User: How can a binder cover a greasy helical surface while also satisfying the charges along its rim? That is the problem at this site on a putative ATPase from an unclassified Thermococcus, and the binder is a nanobody.

Target: MDRAVSILDGILGWLVLFGVKYLETKDFEKAMEATLNVAKGLLFGDLGELERRSRRYTEILRAIALGYSRWGLIRDYLAVKGMKTPEPRLYELLKNLKKRGWVEEENREYRLADPVVKLILRGS

Starting nanobody: QVQLQESGGGLVQPGGSLRLSCAASGRIFDFDLPSWFRQAPGKEREFVAVAFWLIGSAFYADSVQGRFTVSRDDAKNTVYLQMNSLKPEDTAVYYCAIYRVEGFRLSNSYWGQGTQVTVSS

Folding the sequences together gives this model.
Amino acid sequence: MDRAVSILDGILGWLVLFGVKYLETKDFEKAMEATLNVAKGLLFGDLGELERRSRRYTEILRAIALGYSRWGLIRDYLAVKGMKTPEPRLYELLKNLKKRGWVEEENREYRLADPVVKLILRGS
Amino acid sequence: QVQLQESGGGLVQPGGSLRLSCAASGRIFDFDLPSWFRQAPGKEREFVAVAFWLIGSAFYADSVQGRFTVSRDDAKNTVYLQMNSLKPEDTAVYYCAIYRVEGFRLSNSYWGQGTQVTVSS
């Protein structure tokens, strides 16, 4: 609940934060680097909390970030990572990720709700 | 790598409009930051606009806010800058740029050669 709002505030705050940093520095690169650094700190905190609940949460998000967007592909990705997950548990994990605003589902495909999360997980 | 080519510059009267195009060769990623800059004679290059494609939004320098609009055509792999209500102060060479973001850092930037926009009577 608060995590979903915090992540969305990060996305919603990108333009405002960049705008403030740009007005302060009048330097595009410095302002954007500062903006990215703040977003990184916020997101790592939220991802850390998720991982403490289950490492499977983080790996599901990574699977989706890498393009494994359908149920079977996510399930198989987890199995390859040594995290074979019974179907009822995978259902609950994905349901929780949707409820908390980490993923969205459309036409039987999952996508990350926050583009910044995709950036982190594809780059790590 | 990404190669960029601007076009659409020219001579226009005050109050007129121009649309600049920035054609890209090569892959543009979801989190890349397409941007426009300009440089007037004797001045340093200044920021004009940046697009945040993932959220469908853009940020503009105060001097162009409300007059300039960034857009794109994914099928043509092209970014546009629509410039309305042009003023003599808008006279500059306009550059298209793509900033690549990796690991929450700007990893590289790709720049076009620029296109001249001249606003005079």
């Amino acid at each position: 609940m608060d995590r979903a709002v915090s992540i969305l505030d990060g996305i919603l705050g990108w333009l405002v934060l960049f705008g403030v940093k740009y007005l302060e520095t009048k330097d595009f690169e410095k302002a954007m680097e500062a903006t990215l650094n703040v977003a990184k700190g916020l997101l790592f905190g939220d991802l850390g909390e998720l991982e403490r609940r289950s490492r499977r949460y983080t790996e599901i998000l990574r699977a989706i970030a890498l393009g494994y967007s359908r149920w079977g592909l996510i399930r198989d990705y987890l199995a390859v990572k040594g995290m074979k997950t019974p179907e009822p548990r995978l259902y609950e994990l994905l349901k929780n990720l949707k409820k908390r605003g980490w993923v969205e589902e459309e036409n039987r495909e999952y996508r990350l709700a926050d583009p910044v999360v995709k950036l982190i997980l594809r780059g790590s | 790598q990404v190669q960029l080519q601007e076009s659409g510059g020219g001579l226009v009267q005050p109050g007129g409009s121009l649309r600049l195009s920035c054609a890209a060769s090569g892959r543009i990623f979801d989190f890349d930051l397409p941007s426009w800059f300009r440089q007037a004679p004797g001045k340093e290059r200044e920021f004009v606009a940046v697009a945040f494609w993932l959220i469908g939004s853009a940020f503009y320098a105060d001097s162009v806010q409300g007059r300039f609009t960034v857009s794109r055509d994914d099928a043509k792999n092209t970014v546009y800058l629509q410039m309305n209500s042009l003023k003599p102060e808008d006279t500059a060479v306009y550059y298209c740029a793509i900033y690549r973001v990796e690991g929450f850092r700007l990893s590289n930037s790709y720049w076009g050669q620029g296109t001249q926009v001249t606003v005079s009577s």

Advisor: It has to bury nonpolar surface without stranding charges away from water. Every structure and binding outcome here is computed, not measured. Numbering runs sequentially along each chain, not by an antibody scheme, and each variant is compared with the parent sequence, the best design so far.

User: In CDR2, Ile55 rests on target Ile11 and Leu15, and Ala58 grazes that leucine. What's the verdict on I55V with A58T?

Advisor: Favourable: predicted binding improves, and both changes are kept. Val55 lies against target Trp14, Thr58 still only grazes Leu15, and binder Val50 gains target Phe18. The shorter valine may help the loop settle, though neither change is tested alone.

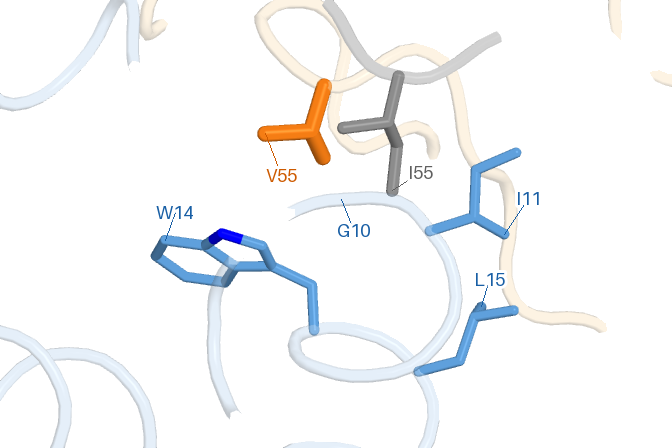
I55V beside target Ile11, Trp14 and Leu15, with the old side chain gray, the new one orange and target residues blue. Only one of the repeated predictions is pictured each time, with dashes for its possible hydrogen bonds; the text counts only contacts that most of the models share.

User: Binder Leu33 touches target Met32; Val50 touches Phe18, Phe28 and Met32; Leu54 touches Pro115, Val116 and Leu119. Are L33F, V50F and L54Y together predicted to strengthen or weaken binding?

Advisor: Predicted to weaken it. Both phenylalanines reach target Trp14, but binder Phe52 loses Trp14 and Phe18, and Tyr54 keeps only Pro115. The new rings may displace existing packing.

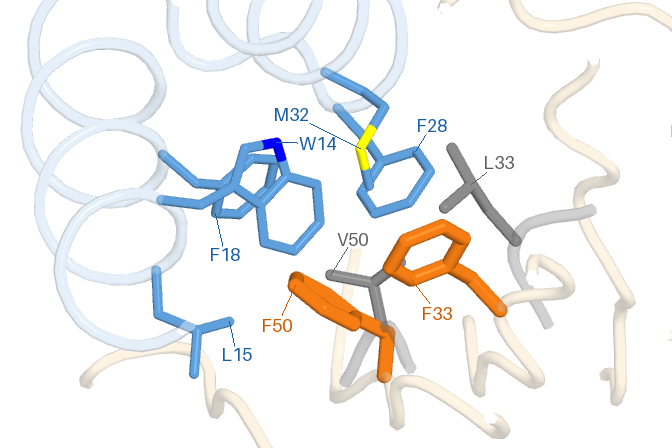
V50F and L33F with target Trp14, Leu15, Phe18, Phe28 and Met32.

User: Binder Phe31 contacts target Trp14 and Leu36; Phe52 contacts Trp14, Phe18 and Met32; CDR3's Phe104 lies among Leu36, Ala39, Lys40, Leu43, Val116 and Ile120. Would F31Q, F52W and F104M be expected to raise or lower binding?

Advisor: Raise it, by prediction, so all three join the parent sequence. Gln31 meets target Leu119, Trp52 spans Trp14, Leu15, Leu36 and Val116, and Met104 trades Leu43 for Leu119. A broad indole and a flexible methionine plausibly fit between these helices, but the credit is shared.

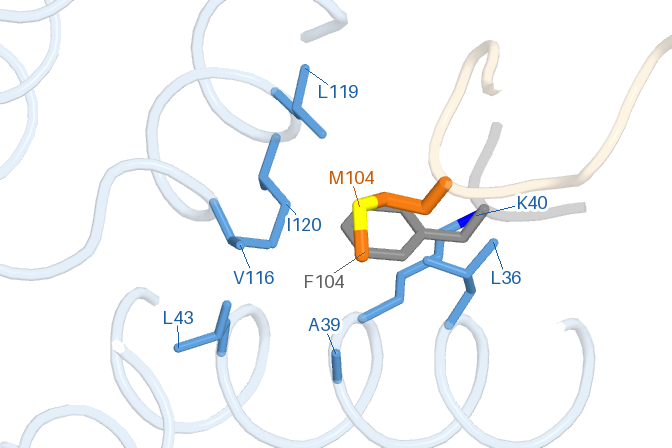
F104M among target Leu36, Lys40, Leu43, Val116, Leu119 and Ile120.

User: Binder Phe59 covers target Leu15, Phe18 and Gly19, Arg105 brushes Glu33 and Leu36, and Ser109 has no lasting contact. Does the F59M, R105N, S109D variant retain less affinity?

Advisor: Yes, far less is predicted, and no reliable bound arrangement emerges. Losing a flat ring over the target's glycine could matter, but there are no contacts to confirm it.

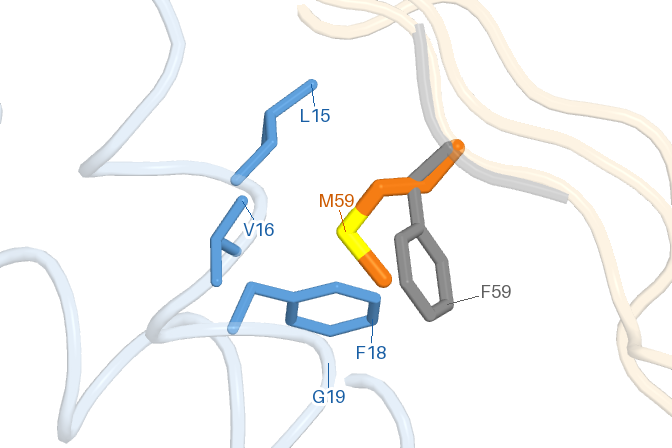
F59M overlaid on the parent's pose, near target Leu15, Phe18 and Gly19.

User: Binder Leu106 sits against target Glu29, Met32, Glu33 and Leu36, with a backbone hydrogen bond to Glu33. Leu54 still covers the target's Pro115 patch, and Phe59 its Gly19 patch. Do L54I, F59Y and L106W bring stronger binding?

Advisor: No, modelled binding weakens greatly, and the nanobody cannot be placed with confidence. Tryptophan may be too bulky at 106, though any of the three could be responsible.

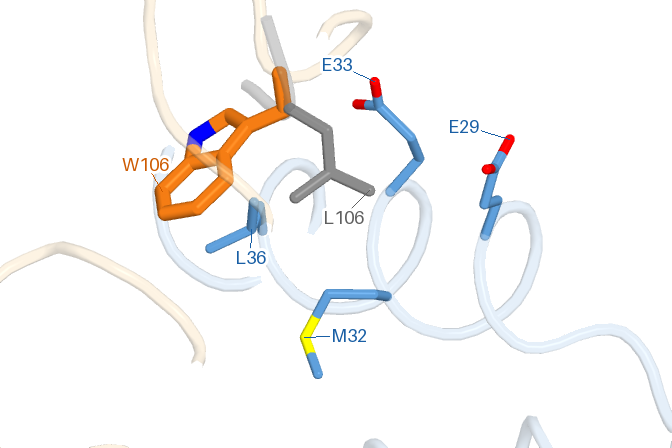
L106W overlaid on the parent's pose, near target Glu29, Met32, Glu33 and Leu36.

User: Binder Ser35 skims target Phe28. What's the verdict on S35T with L106H, which replaces that same leucine beside target Met32?

Advisor: Very unfavourable, with much weaker predicted binding and no dependable complex. Polar histidine may be a poor substitute on that nonpolar patch.

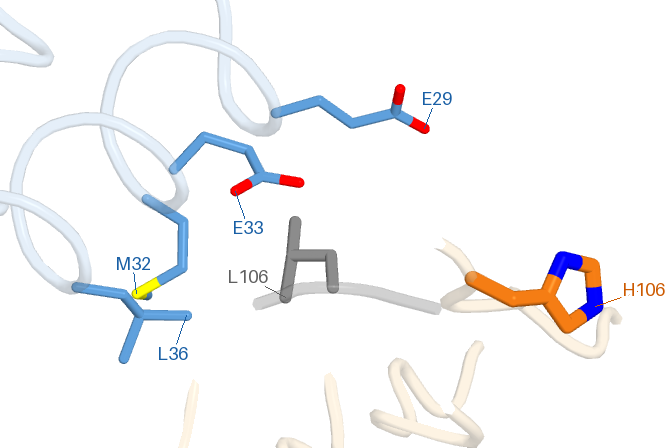
L106H superimposed on the parent's pose, with target Glu29, Met32, Glu33 and Leu36.

User: Binder Trp53 has no regular partner, Val55 now only brushes target Trp14, Pro115 and Val116, and Met104 fills the space between target Leu36 and Ile120. Should W53L, V55I and M104G strengthen or weaken binding?

Advisor: They are predicted to weaken it. Leu53 stays unengaged, Ile55 touches target Ile11, and Gly104 forms a backbone-to-backbone hydrogen bond with target Leu119. That bond probably cannot repay the lost methionine packing.

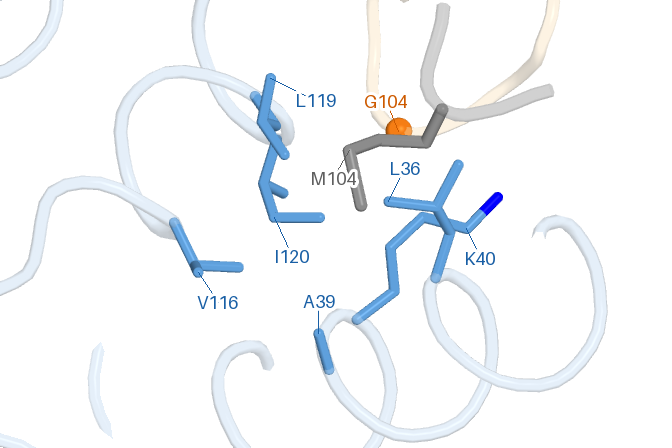
M104G among target Leu36, Lys40, Val116, Leu119 and Ile120.

User: Binder Gln31 leans on target Leu119, Leu106 lies by Glu29, Met32 and Glu33, and Ser109 is free. Would Q31L, L106R and S109K raise or lower binding?

Advisor: Lower it sharply, in the prediction, leaving no credible docking. Arginine might seem suited to the target's glutamates, but the spot may need compact packing against their carbon stems more than an opposite charge.

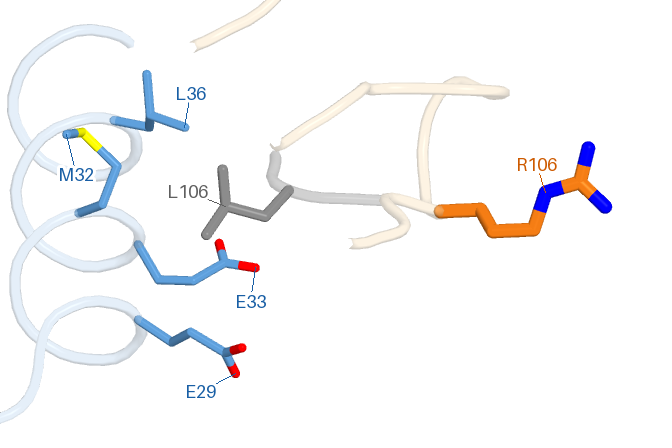
L106R laid onto the parent's pose, beside target Glu29, Met32, Glu33 and Leu36.

User: Binder Phe29 makes no consistent contact, Ser57 touches target Leu15, and Val101 touches target Leu36. Does the F29S, S57G, V101I variant retain less affinity?

Advisor: No, it is predicted to hold more, and it becomes the parent sequence. Ser29 remains free and Gly57 just skims Leu15, while Ile101 bridges target Leu36 and Leu119. Binder Gln31 loses Leu119, but Asp30 gains salt bridges to target Lys118 and Arg122. Both the longer aliphatic chain and the charge pairing may contribute.

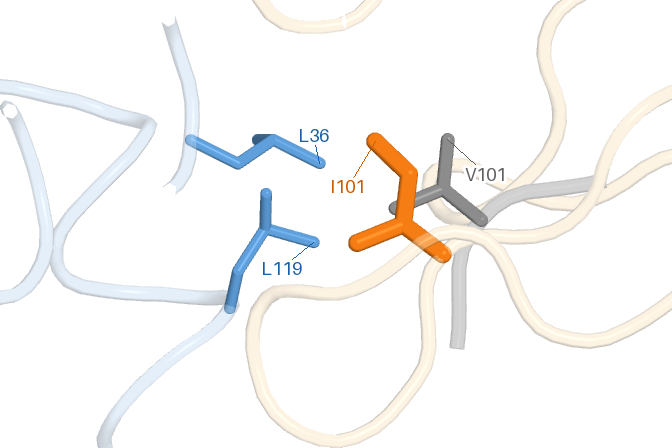
V101I with target Leu36 and Leu119.

User: Binder Thr58 grazes target Leu15, while Tyr99 lies against Phe28 and Glu29 and hydrogen-bonds to that glutamate. What's the verdict on T58K with Y99F?

Advisor: Unfavourable, with far weaker computed binding. Lys58 remains marginal, and Phe99 keeps the packing without the hydrogen bond. That points to the missing hydroxyl, although the added lysine cannot be excluded.

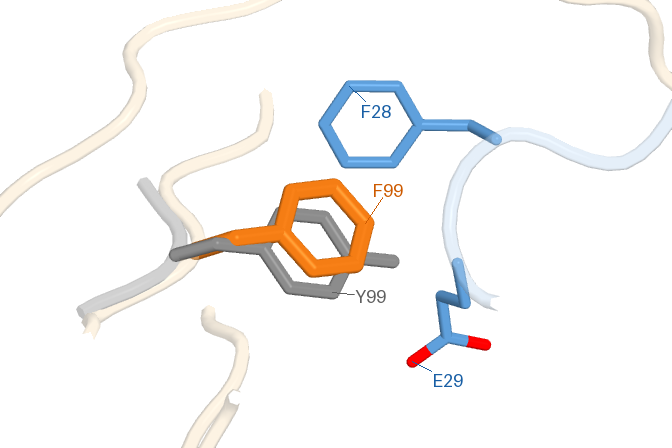
Y99F beside target Phe28 and Glu29.

User: Binder Val50 now contacts target Phe18 and Phe28; Leu54 contacts Pro115 and Leu119; Phe59 contacts Phe18, Gly19 and Tyr22. Are V50Y, L54N and F59Y predicted to strengthen or weaken binding?

Advisor: Predicted to weaken it greatly. Tyr50 adds target Leu15 and Met32, Tyr59 swaps Tyr22 for Leu15, and Asn54 merely brushes Lys118. Binder Trp52 loses target Thr35 and Leu36, again suggesting that a ring at 50 disturbs its neighbour.

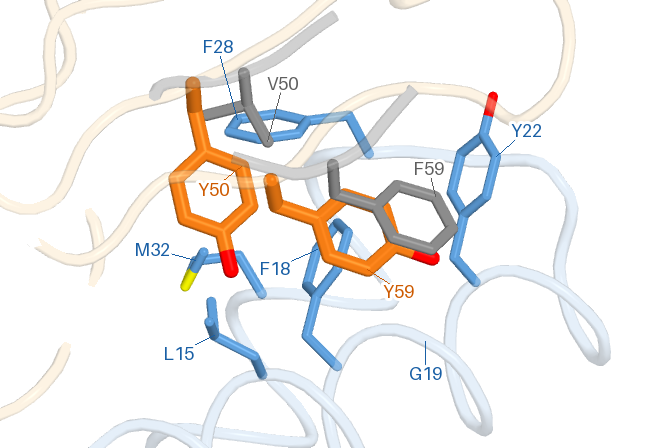
F59Y and V50Y with target Leu15, Phe18, Gly19, Tyr22, Phe28 and Met32.

User: Binder Leu33 and Leu106 both press against target Met32. Do L33R and L106T bring stronger binding?

Advisor: No, predicted binding falls steeply, with no trustworthy placement. Two more polar side chains probably cover the methionine poorly.

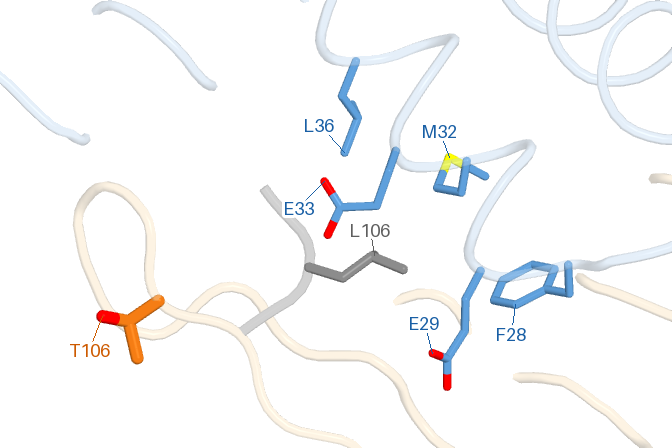
L106T overlaid on the parent's pose, near target Glu29, Met32 and Glu33.

User: Binder Val55 now rests on target Ile11 and Trp14, and Met104 on Leu36, Lys40, Leu119 and Ile120, while Arg105 skims Glu33 and Leu36. Would V55G, M104G and R105T raise or lower binding?

Advisor: A large drop is expected. Gly55 disengages and Thr105 only grazes target Leu36 and Lys40. Binder Gly103 and Gly104 make backbone hydrogen bonds to target Arg122 and Leu119 respectively, apparently too little to replace two nonpolar side chains.

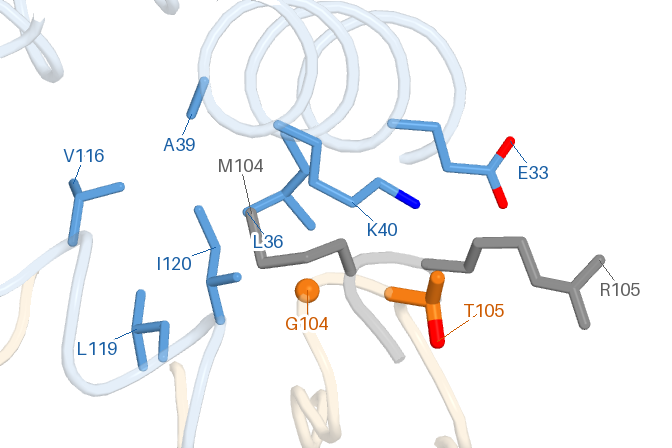
M104G and R105T with target Glu33, Leu36, Lys40, Leu119 and Ile120.

User: Binder Leu54 covers target Pro115 and Leu119, Val55 covers Ile11 and Trp14, and Tyr99 holds Phe28 and Glu29. Does the L54K, V55L, Y99A variant retain less affinity?

Advisor: Yes, much less by prediction, and its position on the target is uncertain. Alanine removes both ring and hydroxyl at 99, a plausible cause alongside the new charge at 54.

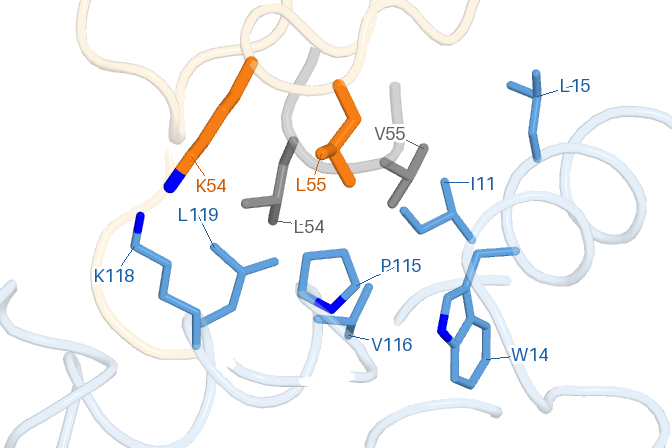
V55L and L54K laid onto the parent's pose, near target Ile11, Trp14, Pro115 and Leu119.

User: Binder Met104 reaches from target Leu36 and Lys40 to Leu119 and Ile120, and Leu106 contacts Glu29, Met32 and Glu33. Do M104E and L106I bring stronger binding?

Advisor: No, modelled binding is far weaker. Glu104 forms a salt bridge with target Lys40 but leaves Leu119 and Ile120. Ile106 keeps the leucine's contacts, while binder Tyr99 loses its hydrogen bond. An ion pair seems a poor exchange for those losses.

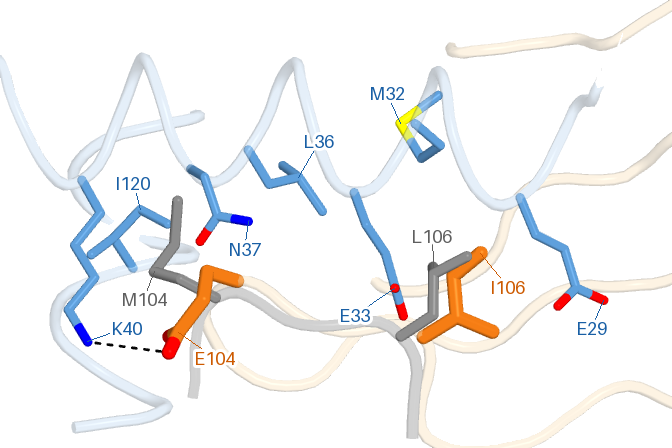
M104E and L106I with target Glu29, Met32, Glu33, Leu36, Lys40 and Ile120.

User: With binder Val55 on target Ile11 and Trp14, and Met104 in that same pocket, what's the verdict on V55D with M104G?

Advisor: Strongly unfavourable for predicted binding. Asp55 keeps only Ile11, and Gly104 again bonds to the backbone of target Leu119. Binder Gln31 gains a hydrogen bond to target Arg122, but emptying the pocket and putting charge against isoleucine likely cost more.

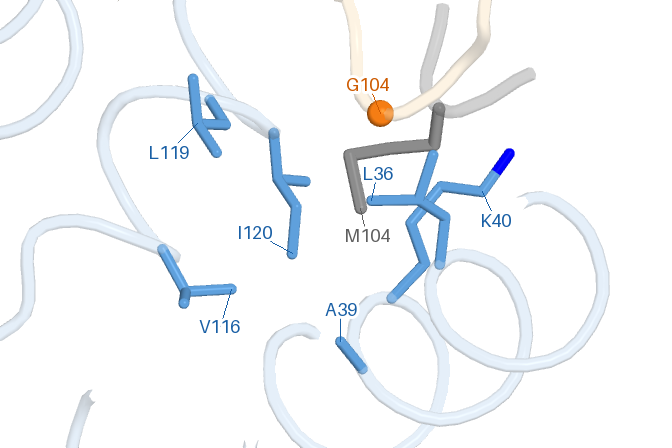
M104G beside target Leu36, Ala39, Lys40, Leu119 and Ile120.

User: Binder Trp52 spans target Trp14, Leu15, Met32, Thr35 and Leu36, Ile101 bridges Leu36 and Leu119, and Gly103 has no stable contact. Are W52F, I101V and G103D predicted to strengthen or weaken binding?

Advisor: Predicted to weaken it severely. Phe52 gains target Phe18 but misses Thr35 and Leu36, and Val101 loses Leu119. Asp103 pairs with target Lys40, while binder Asp30 loses its bridge to Lys118. The smaller side chains probably underfill the interface, though the aspartate may also contribute.

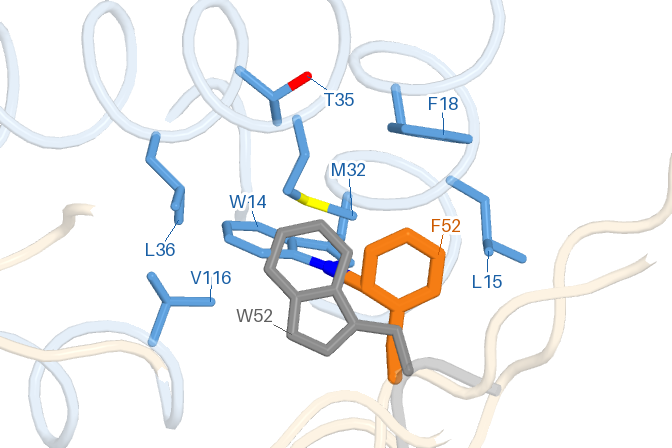
W52F among target Trp14, Leu15, Phe18, Met32, Thr35 and Leu36.

User: Which design comes out best?

Advisor: The one carrying F29S, F31Q, F52W, I55V, S57G, A58T, V101I and F104M. It is predicted to bind far better than the start, with moderate confidence in the modelled interface.

Its sequence: QVQLQESGGGLVQPGGSLRLSCAASGRISDQDLPSWFRQAPGKEREFVAVAWWLVGGTFYADSVQGRFTVSRDDAKNTVYLQMNSLKPEDTAVYYCAIYRIEGMRLSNSYWGQGTQVTVSS

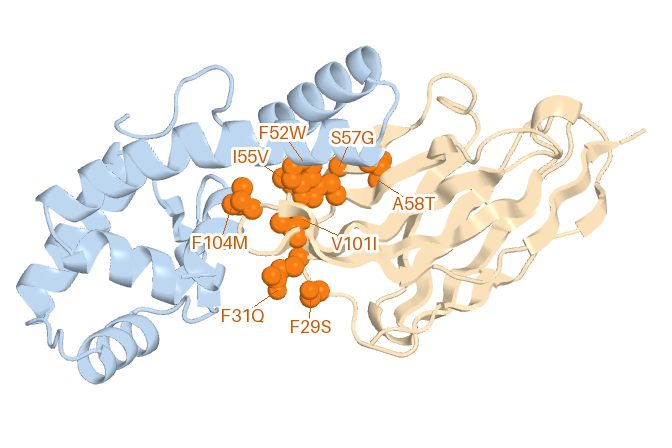
The final complex, with the target pale blue, the binder pale orange and side chains that differ from the start as orange spheres.

User: So what does this target want from a binder?

Advisor: The predictions favour a closely fitted nonpolar core. On the binder, that means broad Trp52 between target Trp14 and Leu36, Ile101 and Met104 linking Leu36 to Leu119, and leucines at 33 and 106 against Met32. Binder Phe59 covers target Gly19, framework Phe37 and Phe47 cover Phe28, and modest aliphatic side chains suit positions 50, 54 and 55. At the rim, they favour Tyr99 donating a hydrogen bond to target Glu29 and Asp30 pairing with target Lys118 and Arg122.

Because the changes come in groups, each preference is an inference. The predictions argue against rings at 50, replacing Leu54, Phe59, Tyr99 or Leu106, and glycine or an acid at 55 or 104. They also discourage giving up buried nonpolar packing to gain a hydrogen bond or salt bridge.